The surface this nanobody covered was mostly helical, with small and hydrophobic side chains set among charged ones and a little strand and loop at the edge. It belongs to a CGNR zinc finger domain-containing protein from Actinomycetes, and the sequence may be just one domain of it.

Target: MSDIELGKSWTLADPQLAVALLSTLRLRDGELVDELADRDSVTRWLDEVLADRRRGAVARRDLVALRELLRNLLTEVVDGVALSPAVIATVNEVAARAPVTLVARVMRDGEVEVQATSKSTASDSVLAQLARSALSLLAAPDRDQLGLCRAPGCILFFLKHHPKQQWCSPGCGNRARVARHHSRHSRS

Starting nanobody: QVQLVESGGGLVQAGGSLRLSCAASGRTVDGAPMGWFRQAPGKEREFVAVVGYFGGYTDYAHSVKGRFTISRDNAKNTVYLQMNSLKPEDTAVYYCAVNVYNYGRRKQTYWGQGTQVTVSS

Predicted complex (target, then binder):
Amino acid sequence: MSDIELGKSWTLADPQLAVALLSTLRLRDGELVDELADRDSVTRWLDEVLADRRRGAVARRDLVALRELLRNLLTEVVDGVALSPAVIATVNEVAARAPVTLVARVMRDGEVEVQATSKSTASDSVLAQLARSALSLLAAPDRDQLGLCRAPGCILFFLKHHPKQQWCSPGCGNRARVARHHSRHSRS
Amino acid sequence: QVQLVESGGGLVQAGGSLRLSCAASGRTVDGAPMGWFRQAPGKEREFVAVVGYFGGYTDYAHSVKGRFTISRDNAKNTVYLQMNSLKPEDTAVYYCAVNVYNYGRRKQTYWGQGTQVTVSS
Repeated sequence: MSDIELGKSWTLADPQLAVALLSTLRLRDGELVDELADRDSVTRWLDEVLADRRRGAVARRDLVALRELLRNLLTEVVDGVALSPAVIATVNEVAARAPVTLVARVMRDGEVEVQATSKSTASDSVLAQLARSALSLLAAPDRDQLGLCRAPGCILFFLKHHPKQQWCSPGCGNRARVARHHSRHSRS
Repeated sequence: QVQLVESGGGLVQAGGSLRLSCAASGRTVDGAPMGWFRQAPGKEREFVAVVGYFGGYTDYAHSVKGRFTISRDNAKNTVYLQMNSLKPEDTAVYYCAVNVYNYGRRKQTYWGQGTQVTVSS
């Protein structure tokens, strides 16, 4: 074996991060509600999602721009259509902005710690981690776990708990079933 | 919902330069690649250049590569096309464009109204 693994164990990010970012925009009563509404909301969200990872100030505009870029990409993935080369290239560029290196440090007690570090800005590090999360969803098998809920009033992505899951939640499944029942009983 | 306004067109002699601008407004251009297209009389609209939101990705039609440079300023929501070494065959109406997704619905292309570039011999 000439290569040490290609795939998840050393190179891929947590796919849940991209899904979490996409979940910050929701439909409520036909209107878009954005959890990333202002600087304080962005800070709160980053603290929840990247608690033990490098984080710092990220411009709201850039985080929202990445969210929508990833929405474009992952919608094409779920729909099984040709992926936009410009979108892929842009996500690749963002992912490459904060390369990670390992640094060893000798602690006061003589123990050695190995830490991942980056010379990039905190903003670029946050954006790169999120972009890598989305890239981990582009190829099988992880691609097959990605779903897009199309229940009435929903735009959420989710990671499937089983292969046939169609809805992000039981509530969305019920709304979709009720909507089909009313459709079948409507007069033309 | 997305408005694109081009400016900077005009008449220029062959070998000259122009800089086109496209200012975007509306809620849906964040993150989207933006591009320039052109249409000469009697011809189909053709791709000219595209730039990614985060600045590192660019691509160009073969006929303009090396002469045209696309860039964007996200603080101003504006994309630029620097056109150098202009030739009469560059004469066209230049259009700014962006593709955006409408939140689980089909992708939609928005076009500006266009700006005329005329290159005289």

Positions run sequentially along each chain, without an antibody numbering scheme. All structures and outcomes here were computed, and none was tested experimentally.

At the start, the binder's CDR1 lay against target A65, A86 and V87, CDR2 reached between the helices carrying L69 and V94, and CDR3 covered N72, T75 and E76 and extended to L25 and L32. Each mutation was made in, and compared with, the best design so far, which I call the template.

## Trial 1: binder Y53

With Y to F at position 53, recognition of the target was predicted to be better. This CDR2 ring rested on target A65 with or without its hydroxyl, while binder F54 lost its contact with target T90. A purely nonpolar ring may suit the alanine's methyl group better, although the contacts showed no clear gain. F53 went into the template.

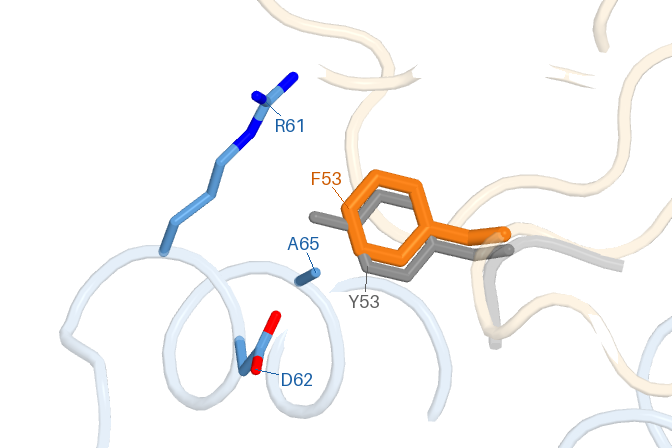
Y to F at position 53 near target R61, D62 and A65, with the old side chain in gray, the new one in orange and target residues in blue. The close-ups each come from a single predicted structure, whose polar contacts are dashed; the text follows the consensus of the predictions, so the two can differ.

## Trial 2: binder G31

For G to V at position 31, the predicted binding outlook was strongly negative. The CDR1 glycine had only grazed target A65 and L69, and with valine there was no reliable placement of the binder. A branched side chain may not have fitted so close to the helix.

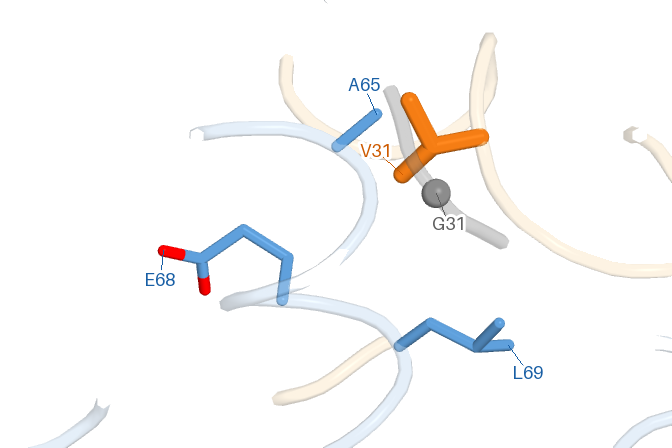
G to V at position 31, with target A65, E68 and L69.

## Trial 3: binder G56

Next came G to K at position 56, and predicted affinity fell sharply. This CDR2 glycine had sat lightly against target E93. A lysine might seem a natural partner for that acid, but the variant gave no dependable complex. Possibly the loop needed a backbone shape that glycine adopts more easily.

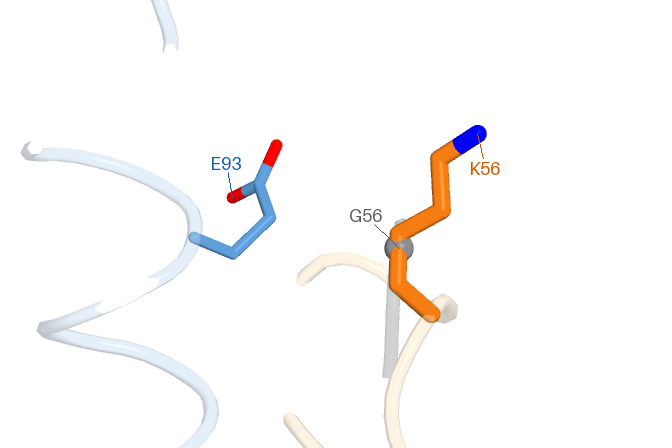
G to K at position 56, with target E93.

## Trial 4: binder D30

In the variant with D to E at position 30, predicted recognition was poorer. Both acids, here in CDR1, touched target R61 and A65 and formed a salt bridge with R61, and binder F54 even regained target T90. The contacts did not explain the drop, though a longer, more flexible side chain may cost more to hold in place.

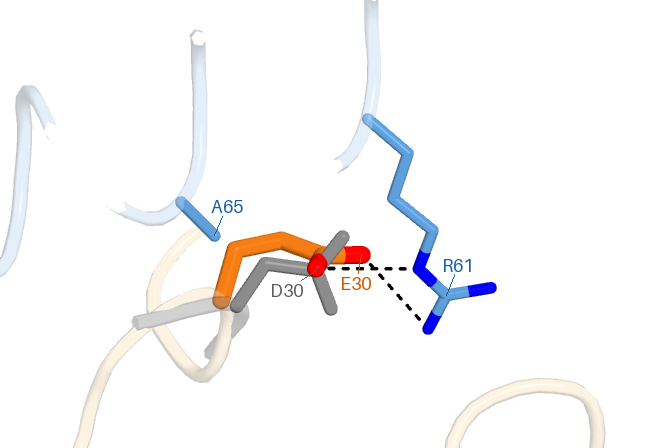
D to E at position 30, with target R61 and A65.

## Trial 5: binder G31

G to I at position 31 had a much worse computed binding outlook. Glycine's faint contact with target A65 and L69 gave way to a complex too uncertain to interpret. Isoleucine often pairs well with such residues, but hydrophobic character presumably cannot help without room for it.

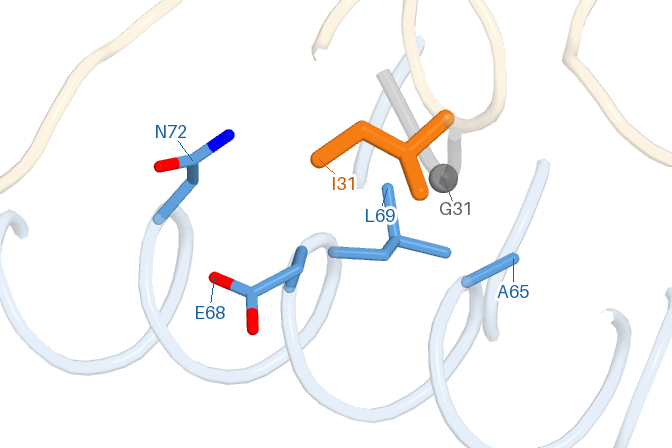
G to I at position 31, with target A65, E68, L69 and N72.

## Trial 6: binder V100

After V to Q at position 100, predicted affinity stayed about the same. The CDR3 valine had only brushed target N72, and glutamine found no consistent partner. This side chain seemed to contribute little to the interface, and the template kept its valine.

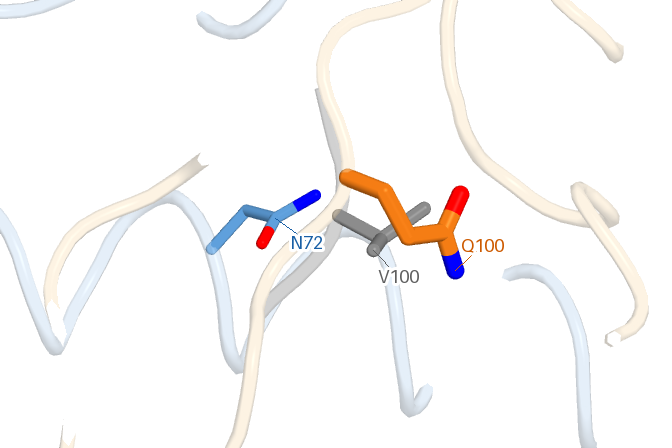
V to Q at position 100, with target N72.

## Trial 7: binder G31

With G to F at position 31, recognition was predicted to be far poorer. Where glycine had skimmed target A65 and L69, the aromatic variant could not be placed with confidence. Phenylalanine lacks the branching next to the backbone that valine and isoleucine share, so branching alone was unlikely to be the problem.

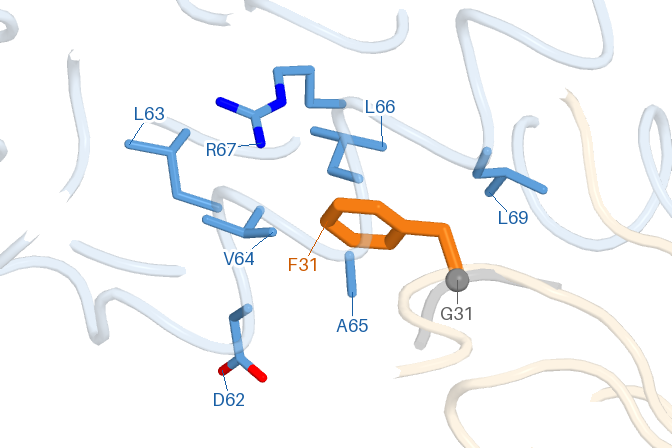
G to F at position 31, with the variant laid onto the earlier design's pose beside target residues including A65, L66 and L69.

## Trial 8: binder N99

For N to E at position 99, the modelled binding outlook was positive. Both residues made only marginal contact with target N72, so the contacts offered no explanation. An indirect effect on the shape of CDR3 was possible, but that is a guess. E99 joined F53 in the template.

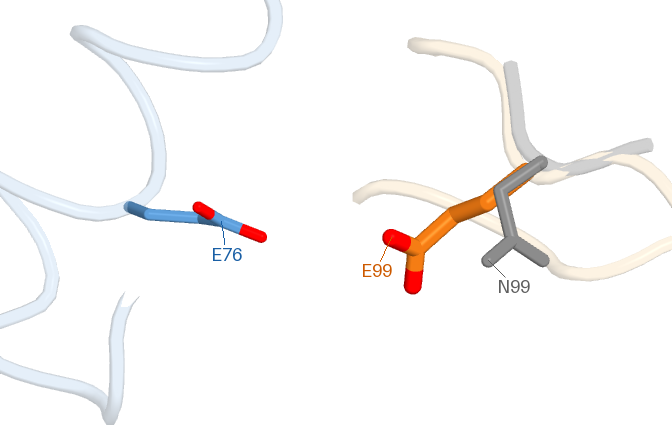
N to E at position 99, with target E76.

## Trial 9: binder F53

F to Y at position 53 restored the hydroxyl, now alongside E99, and predicted affinity worsened. The ring stayed on target A65 and binder F54 regained target T90. However, target R61 lost both its salt bridge with binder D30 and its hydrogen bond with framework N77. The hydroxyl may have disturbed that polar cluster, which would agree with trial 1.

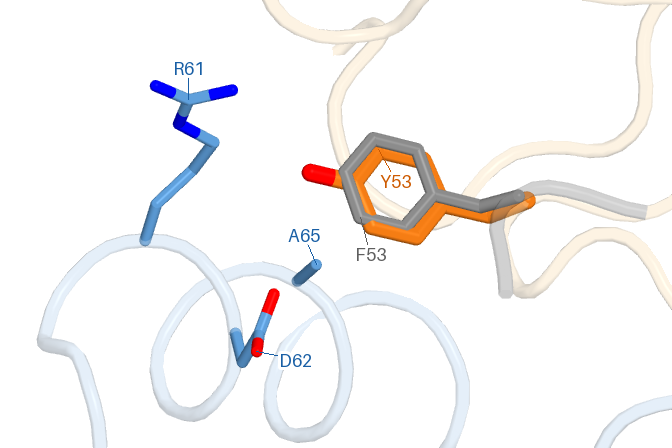
F to Y at position 53, with target R61, D62 and A65.

## Trial 10: binder F53

In the variant with F to V at position 53, predicted recognition was much poorer. Valine contacted target L69 instead of A65. Binder D30 lost its salt bridge to target R61 and its contact with A65, and binder F54 left target D62.

CDR1 found other partners: binder G31 made a backbone hydrogen bond to target N72, and binder R27 paired with target D34 while coming close to the like-charged R67. This looked like a shifted interface, suggesting that the ring had helped position the neighboring loops.

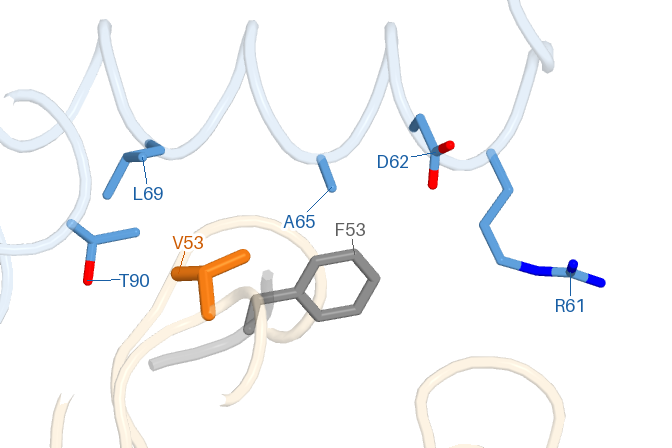
F to V at position 53, with target R61, D62, A65, L69 and T90.

## Trial 11: binder D30

D to L at position 30 gave a negative predicted binding outlook. Leucine kept the contact with target A65 but lost R61, whose hydrogen bond with binder N77 also disappeared. Leucine resembles aspartate in shape but cannot form a salt bridge, so the charge probably mattered. Given the glutamate result, side-chain length apparently did too.

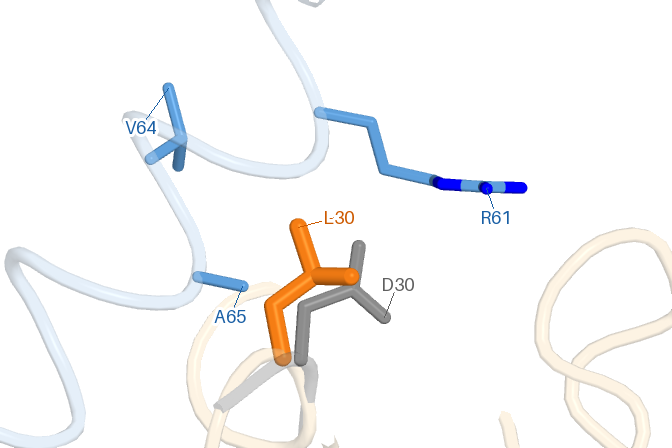
D to L at position 30, with target R61, V64 and A65.

## Trial 12: binder G104

With G to M at position 104, computed affinity was roughly maintained. The CDR3 glycine had no stable partner, whereas methionine lightly touched target L27 and I155. Binder R105 gained contact with target I155, including a hydrogen bond to its backbone. Binder Y103 picked up target L27 but lost L25, R71 and a hydrogen bond to E68. The gains and losses seemed to cancel, and the template kept G104.

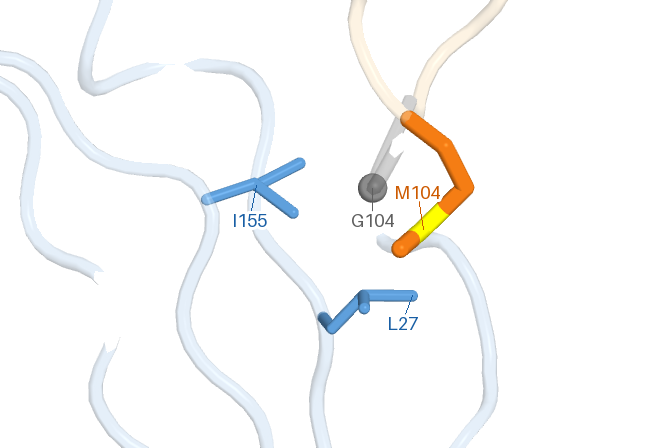
G to M at position 104, with target L27 and I155.

## Trial 13: binder G31

In the variant with G to R at position 31, recognition was predicted to be far weaker. Glycine's slight touch on target A65 and L69 again gave way to no trustworthy complex. Since a flexible, charged residue fared like the hydrophobic ones, the likely constraint was space or backbone geometry.

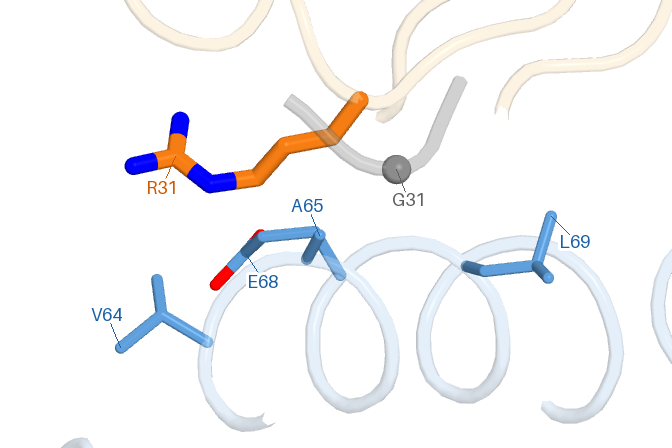
G to R at position 31, with target V64, A65, E68 and L69.

## Trial 14: binder K107

For K to Y at position 107, the computed binding outlook was negative. The CDR3 lysine had formed a salt bridge with target E76. Tyrosine lay against target N72, T75 and E76 and hydrogen bonded to N72, including its backbone. That broader contact apparently did not repay the lost charge pair.

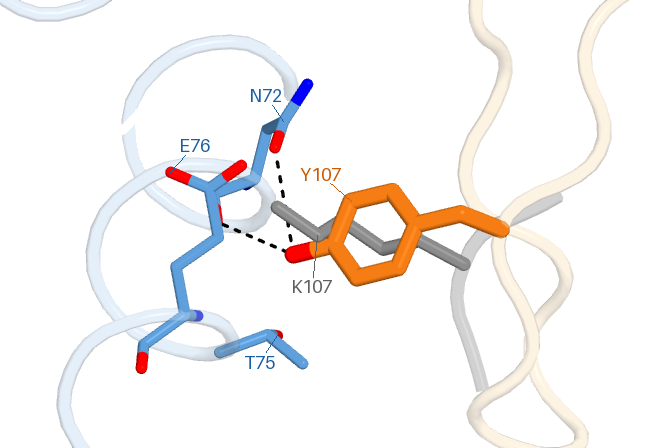
K to Y at position 107, with target N72, T75 and E76.

## Trial 15: binder F54

F to W at position 54 improved predicted affinity. The CDR2 phenylalanine had nestled among target D62, A65, L66, L69, V94 and R97, with a backbone hydrogen bond to R97. Tryptophan kept that bond and the hydrophobic contacts, reached T90 and hydrogen bonded to D62. Binder Y57 also gained a backbone hydrogen bond to target E93, while binder Y103 lost target I155.

The larger ring probably filled this pocket better, and its NH offered the acid a donor that phenylalanine lacks. W54 was carried into the template.

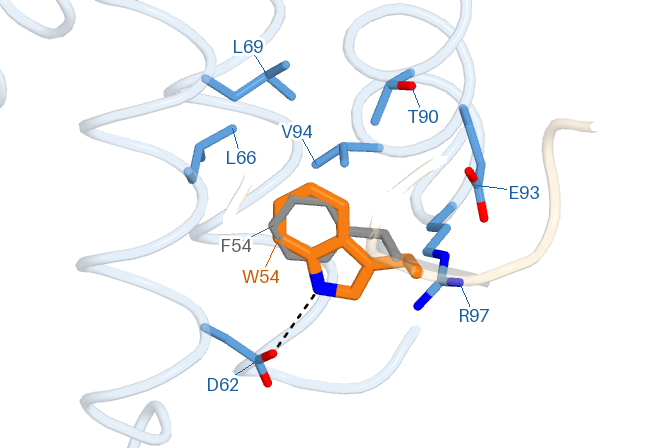
F to W at position 54, with target D62, L66, L69, T90, E93, V94 and R97.

## Trial 16: binder Y57

With Y to L at position 57, predicted recognition was poorer. Leucine preserved this CDR2 residue's contact with target A89 and its backbone hydrogen bond to E93, but no longer reached A86. Binder Y103 regained target I155. A broad ring probably covered the flat alanine patch better.

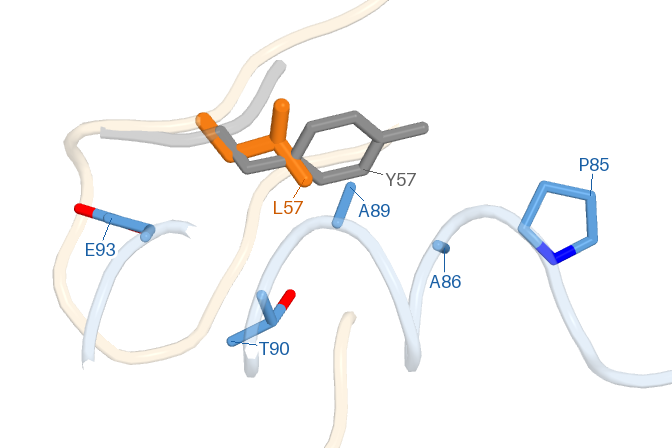
Y to L at position 57, with target P85, A86, A89, T90 and E93.

## Trial 17: binder W54

W to L at position 54 had a negative predicted binding outlook. Of tryptophan's partners, leucine retained only target T90, giving up the rest of the pocket and the hydrogen bonds to D62 and R97. Binder D30 lost some contact with target R61, and binder G56 lost its backbone bond to E93. New contacts from binder Y57 to target P85 and binder Y103 to target I155 did not compensate. Leucine was probably too small to span the site.

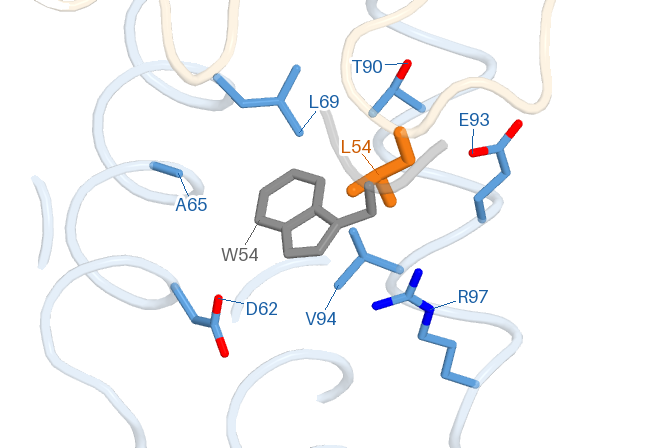
W to L at position 54, with target D62, A65, L69, T90, E93, V94 and R97.

## The resulting design

The best design came from trial 15 and combined Y to F at position 53, F to W at position 54 and N to E at position 99. Its interface was modelled with confidence, and it was predicted to bind far better than the starting nanobody.

Final nanobody: QVQLVESGGGLVQAGGSLRLSCAASGRTVDGAPMGWFRQAPGKEREFVAVVGFWGGYTDYAHSVKGRFTISRDNAKNTVYLQMNSLKPEDTAVYYCAVEVYNYGRRKQTYWGQGTQVTVSS

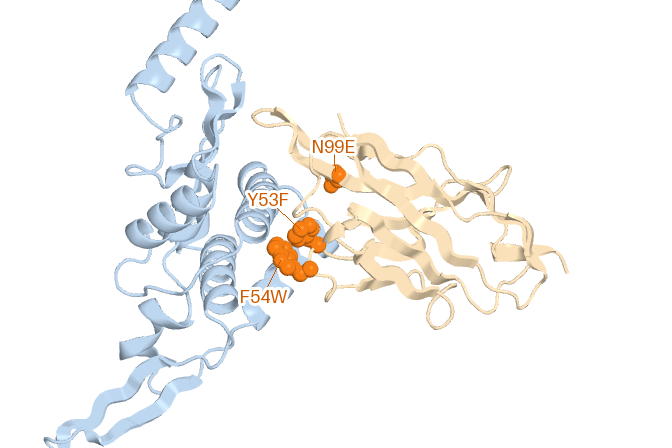
The whole final complex, with the target in pale blue, the binder in pale orange and side chains that differ from the start as orange spheres.

## What this target wanted

The predictions favored a large aromatic residue at binder position 54, in the pocket lined by target A65, L66, L69, T90 and V94. Tryptophan, which also hydrogen bonded to target D62, did best. Flanking rings were preferred too: phenylalanine at 53 against target A65, and tyrosine at 57 over target A86 and A89.

On the polar side, they favored the short acid D30 for target R61, which framework N74 and N77 also engaged, and K107 for target E76. Glutamate was preferred to asparagine at 99 despite ending up near the like-charged E76, for reasons that remained unclear. Binder P33, Y101 and Y103 contributed contacts but were never varied, while positions 100 and 104 each tolerated the one mutation tried.

The predictions argued against swapping the rings at 53, 54 or 57 for aliphatic side chains, giving up either salt bridge, and especially replacing glycine with anything as large as the residues tried at 31 and 56.